A binder for this site on a Dabb family protein has to cover exposed valines and isoleucines while accommodating the charged side chains around them. The binder here is an antibody Fv.

Target sequence: MIKHVVLLDLPKNYDEEELFNIMLGIEDLIQTIPGFTKFEHGPNRDFEGMSKAHAYGFICHFADEDTSRQYIVDPGHKAMGQRLVEMCNGGVKGITVIDLDLVAQKSV

Starting design: VH: QVQLVQSGAEVKKPGSSVKVSCKASGYDFFYYLMSWVRQAPGQGLEWMGRIDLDDGNTNYAQKFQGRVTITADKSTSTAYMELSSLRSEDTAVYYCARGKVFLGYILYFEYWGQGTTVTVSS VL: QSVLTQPPSASGTPGQRVTISCSGSSSNIGRNDVNWYQQLPGTAPKLLIYDNNERARGVPDRFSGSKSGTSASLAISGLQSEDEADYYCAAWDSSTGDYVFGGGIKLTVL

Predicted starting complex, target first:
Amino acid sequence: MIKHVVLLDLPKNYDEEELFNIMLGIEDLIQTIPGFTKFEHGPNRDFEGMSKAHAYGFICHFADEDTSRQYIVDPGHKAMGQRLVEMCNGGVKGITVIDLDLVAQKSV
Amino acid sequence: QVQLVQSGAEVKKPGSSVKVSCKASGYDFFYYLMSWVRQAPGQGLEWMGRIDLDDGNTNYAQKFQGRVTITADKSTSTAYMELSSLRSEDTAVYYCARGKVFLGYILYFEYWGQGTTVTVSS
Amino acid sequence: QSVLTQPPSASGTPGQRVTISCSGSSSNIGRNDVNWYQQLPGTAPKLLIYDNNERARGVPDRFSGSKSGTSASLAISGLQSEDEADYYCAAWDSSTGDYVFGGGIKLTVL
Repeated sequence: MIKHVVLLDLPKNYDEEELFNIMLGIEDLIQTIPGFTKFEHGPNRDFEGMSKAHAYGFICHFADEDTSRQYIVDPGHKAMGQRLVEMCNGGVKGITVIDLDLVAQKSV
Repeated sequence: QVQLVQSGAEVKKPGSSVKVSCKASGYDFFYYLMSWVRQAPGQGLEWMGRIDLDDGNTNYAQKFQGRVTITADKSTSTAYMELSSLRSEDTAVYYCARGKVFLGYILYFEYWGQGTTVTVSS
Repeated sequence: QSVLTQPPSASGTPGQRVTISCSGSSSNIGRNDVNWYQQLPGTAPKLLIYDNNERARGVPDRFSGSKSGTSASLAISGLQSEDEADYYCAAWDSSTGDYVFGGGIKLTVL
């Protein structure tokens, strides 16, 4: 299972409606990409003060590496991602991508 | 590794078109954009445009919009650049190039073809 | 007329440090990473520096890059005769959607 984690460096006065519409656009890809099982997003509370540049983030849950590859080349993903680049401080540099290949998982 | 091999040199008359090919081998689909860059004699590098090899979407530099057409044949791993209405100023070496891409943005060019010389003269 | 501005030439002697400049705008170097390409006579360009200051594979550590505001620099320490080449800065331009190059700088090693 792959957790695709994205952190966004957004300006203080970013367009909240545009961000919401982008999040909906990424969420809609669950309907078209087999193995894209869950999408989560929200503001960074930064409780420890270690990530002040990253105001917002999202997590895509992919069943496997092949799902991640389908997402990377998907036209819908590219379109939403380009809108994120337009919003971010530093454009492409304002987007941090982390792909976690889970080695352990514990449920409650 | 990606290797890019281009078609041979061309001599063309003004007003005609030229179509240059670039065959990729050692393909990695994370390097899904192919760009074309030209260099006139004694001049600098000039980005012309690119194609997404997965979905066929193109983007052209404003200077070349309307004269350049970039296409690809996925079955042969080959991209093509066609430049129409040739002028003497289009005499240049034409390169294909690939490299790191993020969200359809070109970050840098890691792989370059050997170049194709196009000469436009009467 | 290149979007990124470079001096047309520079020179140095073996062992010297040379700094090559590149100037752009808020829509290119100001927002996006700068890359550097080396072009030896009669050859295709070769990636030298990417992401402002990262050396491409096989590039000696005497090559270094930096960026400040809308300007970038390529520094070559311990200059060698094989460093004689043309050097191009480049970046994505967010306002035009183009990948843009500097005009190139011819480095001569005396």

All structures and binding outcomes are computed predictions, with nothing measured in the lab. Antibody residues carry H: or L: for the heavy or light chain, target residues have no prefix, and numbering is sequential along each chain.

At the start, CDR-H3 lays H:F102 against V92, I95 and V97, H:L103 against H77 and G81, and H:Y105 against Q82, V85 and V92. CDR-H1 meets the helical residues R69, I72 and K78, while H:D52 and H:D55 form salt bridges with K78. L:D33 pairs with K93.

What does H:L103P do in CDR-H3?

Result: The calculation strongly disfavors it. The leucine touches H77 and G81, and its backbone hydrogen bonds to Q82. With proline, which may distort that backbone, no reliable binding arrangement is predicted.

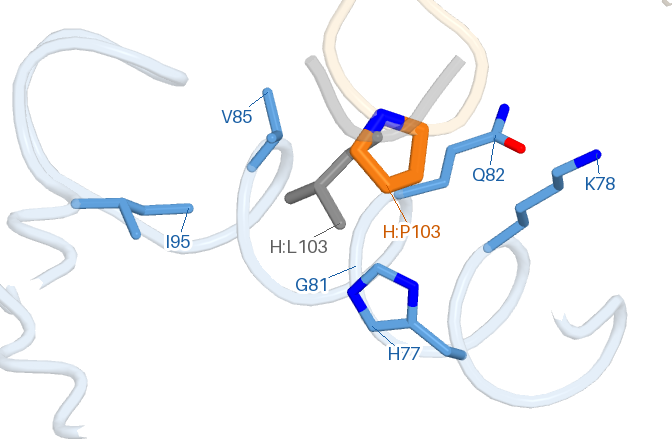
H:L103P near H77, G81 and Q82, with the old side chain gray, the new one orange and target residues blue. Each close-up shows one of several predicted models, with close polar atoms joined by dashes; the description keeps to bonds found in a majority of the models.

How does H:L107D fare in the same loop?

Result: It is strongly disfavored. The leucine has no steady target contact, yet the antibody can no longer be placed confidently. Perhaps the charge unsettles the loop.

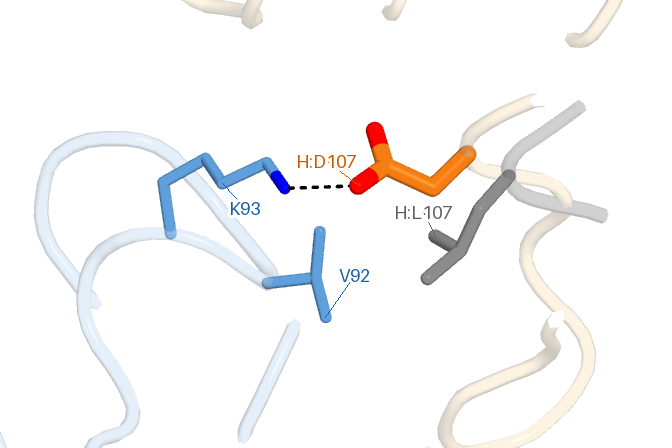
H:L107D beside V92 and K93.

What happens with H:Y32E/H:D52W?

Result: The prediction hardly moves, and the parent sequence stays. Tryptophan packs against K78 in place of the salt bridge, while glutamate loses the tyrosine's contact with that lysine. New packing may offset the losses.

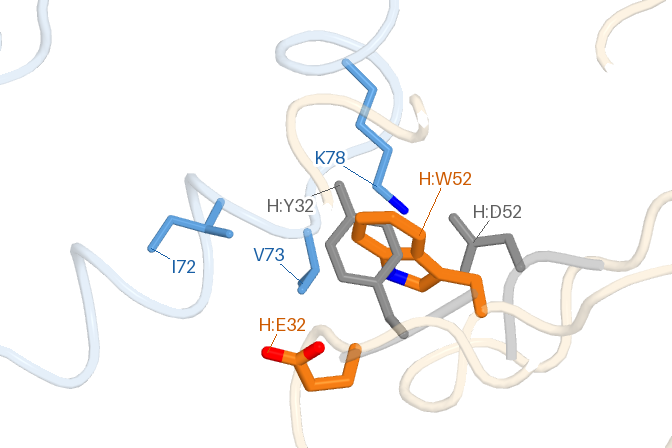
H:Y32E/H:D52W with I72, V73 and K78.

Does H:F109L, at the base of CDR-H3, matter?

Result: It is favored and joins the parent sequence. Neither side chain steadily touches the target, so the effect is presumably indirect. Elsewhere, H:D28 pairs with R69, H:F30 reaches V73 and H:Y31 hydrogen bonds to E65, while H:F29 releases R69, and H:Y32 and H:D52 release K78.

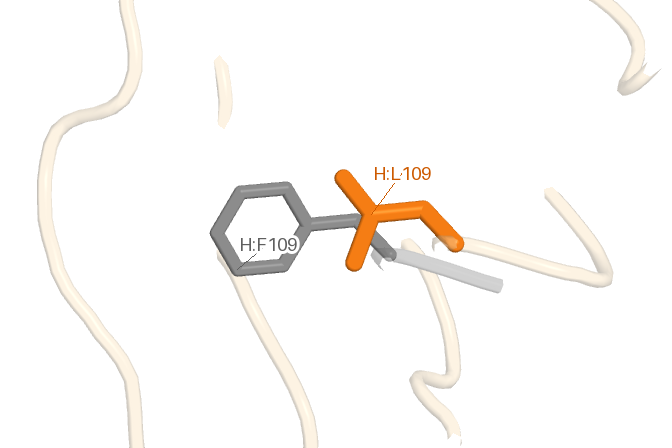
H:F109L, with no target residue close enough to draw.

What follows from H:F102I?

Result: This variant is strongly disfavored, and its placement becomes uncertain. Isoleucine is hydrophobic too, but probably cannot span V92, I95 and V97 as the flat ring does.

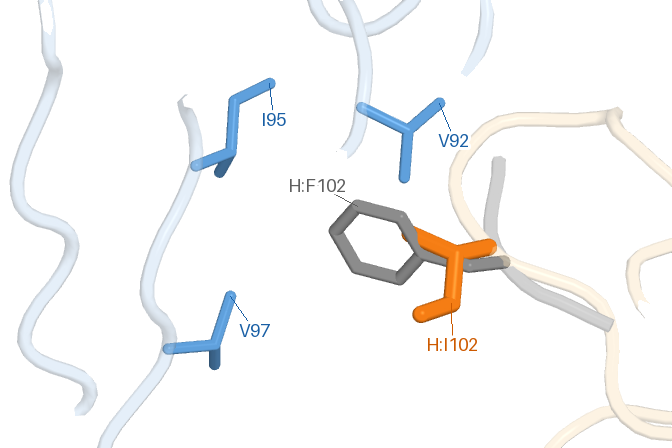
H:F102I facing V92, I95 and V97.

How does CDR-H1 respond to H:F30E/H:Y31N?

Result: The calculation disfavors the pair. Glutamate gives up the ring's packing on R69, I72 and V73, and asparagine only grazes R69 where tyrosine hydrogen bonds to E65 and R69. Either loss could be responsible.

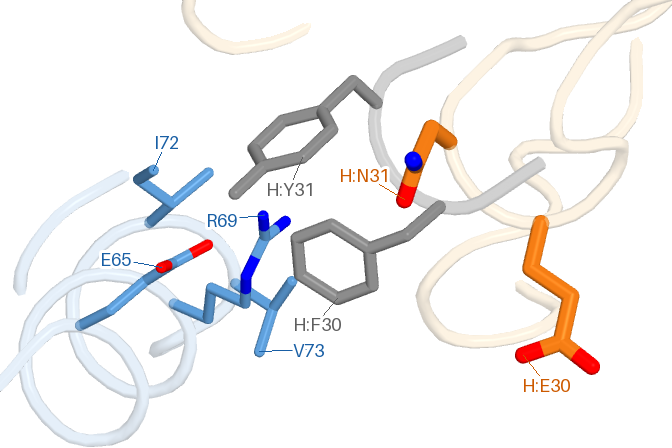
H:F30E/H:Y31N with E65, R69, I72 and V73.

What about H:F102W/H:L103T?

Result: The combination is strongly disfavored, leaving no trustworthy model of the complex. Tryptophan may crowd the patch around I95, or threonine may fit poorly over G81; the effects cannot be separated.

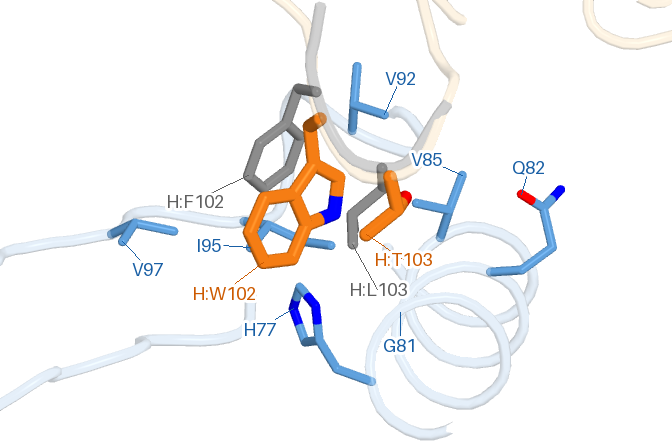
H:F102W/H:L103T near G81, Q82, V92, I95 and V97.

What does H:Y105N change?

Result: It is disfavored. Asparagine hydrogen bonds to Q82, but the ring's packing on V85 and V92 disappears and the antibody shifts. The polar contact apparently does not repay the lost hydrophobic cover.

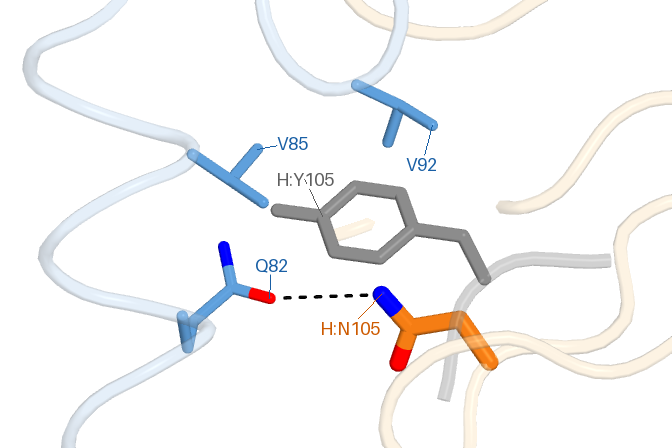
H:Y105N with Q82, V85 and V92.

How does H:D55Q/H:L107I compare?

Result: It comes out about level and is not kept. Glutamine rests on P75, replacing the aspartate's V73 contact and K78 salt bridge, and isoleucine loses a faint touch on V92. That salt bridge seems dispensable here.

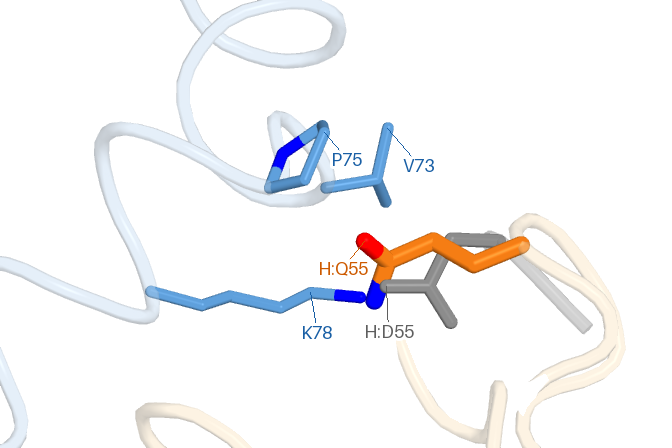
H:D55Q near V73, P75 and K78, with the old binder laid onto the new pose.

What is the effect of H:L103G?

Result: The calculation strongly disfavors it and finds no dependable placement. Glycine removes the side chain covering G81 and loosens the backbone that bonds to Q82. Together with proline, this suggests that leucine supplies both packing and a suitable loop shape.

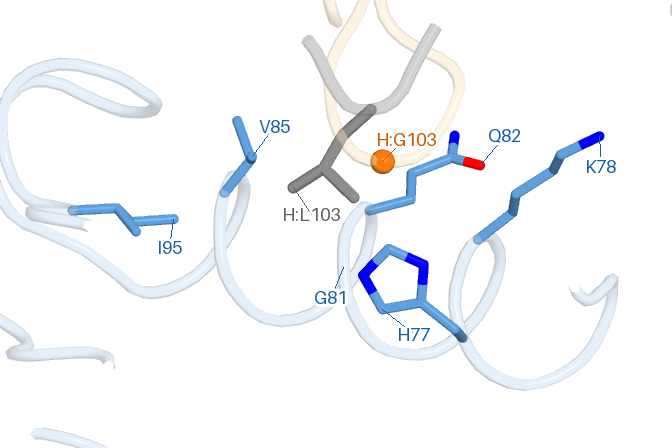
H:L103G beside H77, G81 and Q82.

Where does H:F30V lead?

Result: The substitution is disfavored. Valine merely brushes R69, whereas phenylalanine covers R69, I72 and V73, and the neighboring polar contacts of H:D28 and H:Y31 also go. Reach seems to matter as well as hydrophobicity.

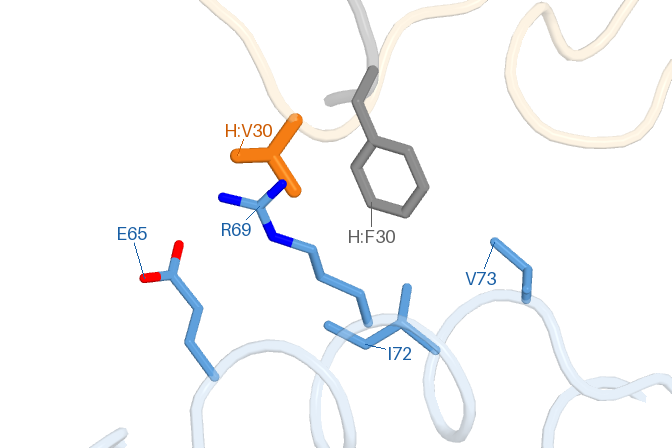
H:F30V with R69, I72 and V73.

What comes of H:F29D/H:G104N?

Result: The calculation favors this variant, which becomes the parent sequence. Neither old residue has a steady contact; now aspartate lightly touches R69 and V73, and asparagine grazes K78. The antibody shifts, setting H:Y32 against V73 and K78 and restoring the salt bridge from H:D52 to K78, while H:Y31 loses its hydrogen bonds. The gain may lie in this rearrangement.

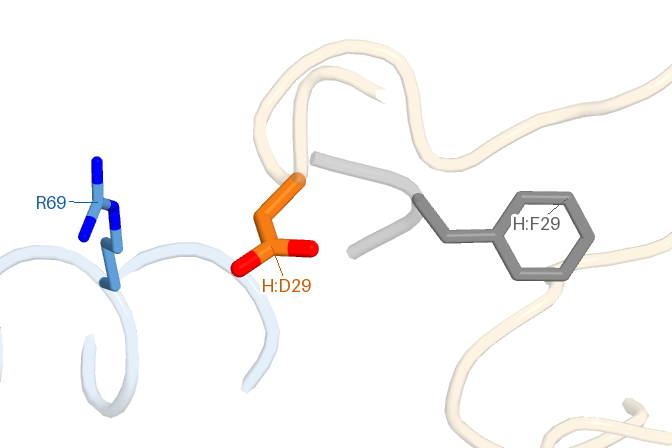
H:F29D near R69, with the old binder laid onto the new pose.

Does H:D29N make a difference?

Result: The outcome is essentially unchanged, so aspartate stays. Asparagine turns a light touch on R69 into packing and a backbone hydrogen bond, while H:L103 leaves H77. A negative charge here appears unnecessary.

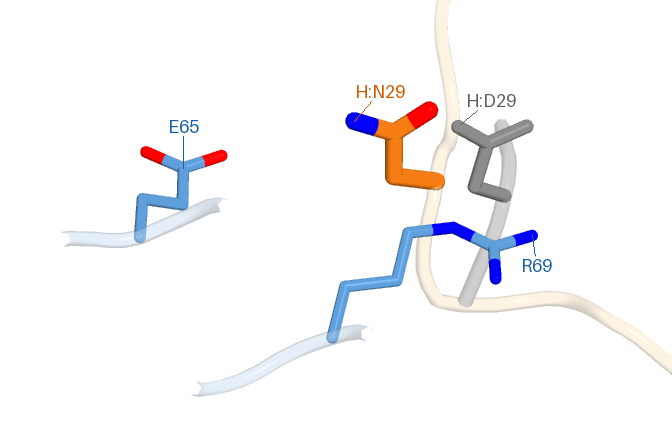
H:D29N with E65 and R69.

How does H:F30D/L:D33Y fare across the two chains?

Result: It is strongly disfavored. Aspartate trades packing on R69 and I72 for a salt bridge to R69. Tyrosine still touches K93 but cannot pair with its charge, and the positive L:K67 now lies near that lysine. Both substitutions may contribute.

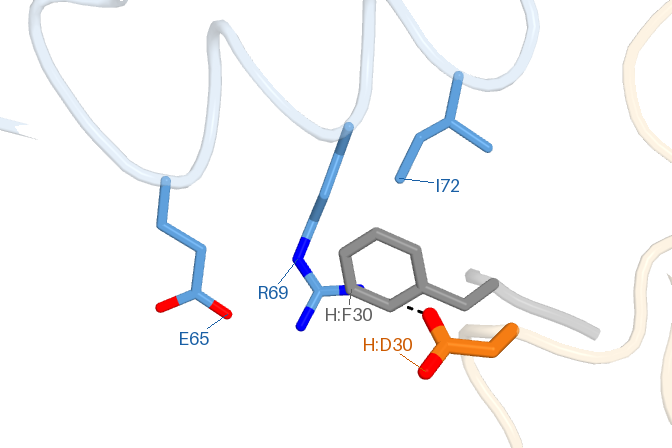
H:F30D beside E65, R69 and I72.

What happens with H:N104G/L:G97I?

Result: The pair is disfavored. Glycine skims Q82 where asparagine skims K78, and neither residue at L:97 holds a target contact. H:Y105 loses its hydrogen bond to Q82, but other polar contacts return, so the contacts do not readily explain the outcome.

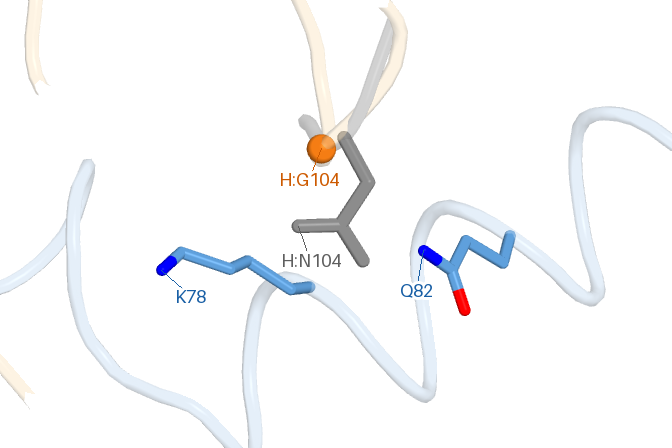
H:N104G with K78 and Q82.

What does L:D33I do alone?

Result: The calculation strongly disfavors it. Isoleucine keeps the packing on K93 but loses the salt bridge, and a new one from L:D51 does not rescue the variant. As with tyrosine, the likely cost is removing a well-placed negative charge.

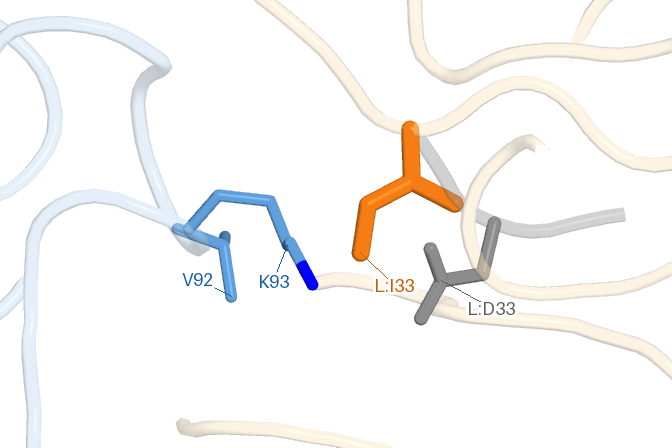
L:D33I near V92 and K93.

The best design overall carries H:F29D/H:G104N/H:F109L. It is strongly favored over the start, and its predicted interface is moderately confident.

Final design: VH: QVQLVQSGAEVKKPGSSVKVSCKASGYDDFYYLMSWVRQAPGQGLEWMGRIDLDDGNTNYAQKFQGRVTITADKSTSTAYMELSSLRSEDTAVYYCARGKVFLNYILYLEYWGQGTTVTVSS VL: QSVLTQPPSASGTPGQRVTISCSGSSSNIGRNDVNWYQQLPGTAPKLLIYDNNERARGVPDRFSGSKSGTSASLAISGLQSEDEADYYCAAWDSSTGDYVFGGGIKLTVL

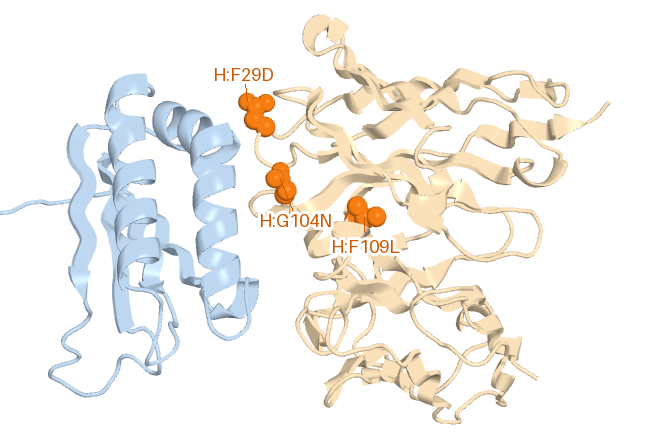
The final complex, with the target pale blue, the binder pale orange and side chains that differ from the start as orange spheres.

Against this target, the predictions favor a closely fitted hydrophobic CDR-H3: phenylalanine at H:102 over V92, I95 and V97, leucine at H:103 over H77 and G81, and tyrosine at H:105 across Q82, V85 and V92. They also favor an aromatic ring at H:30 against R69 and I72, and an acidic residue at L:33 facing K93. The salt bridges to K78 look more negotiable.

Positions with little direct contact count too. Leucine is favored at H:109, as is aspartate or asparagine at H:29 in combination with asparagine at H:104. The predictions argue against shrinking the contacting rings at H:30, H:102 and H:105, placing proline or glycine at H:103, putting aspartate at H:107, or removing the charge at L:33.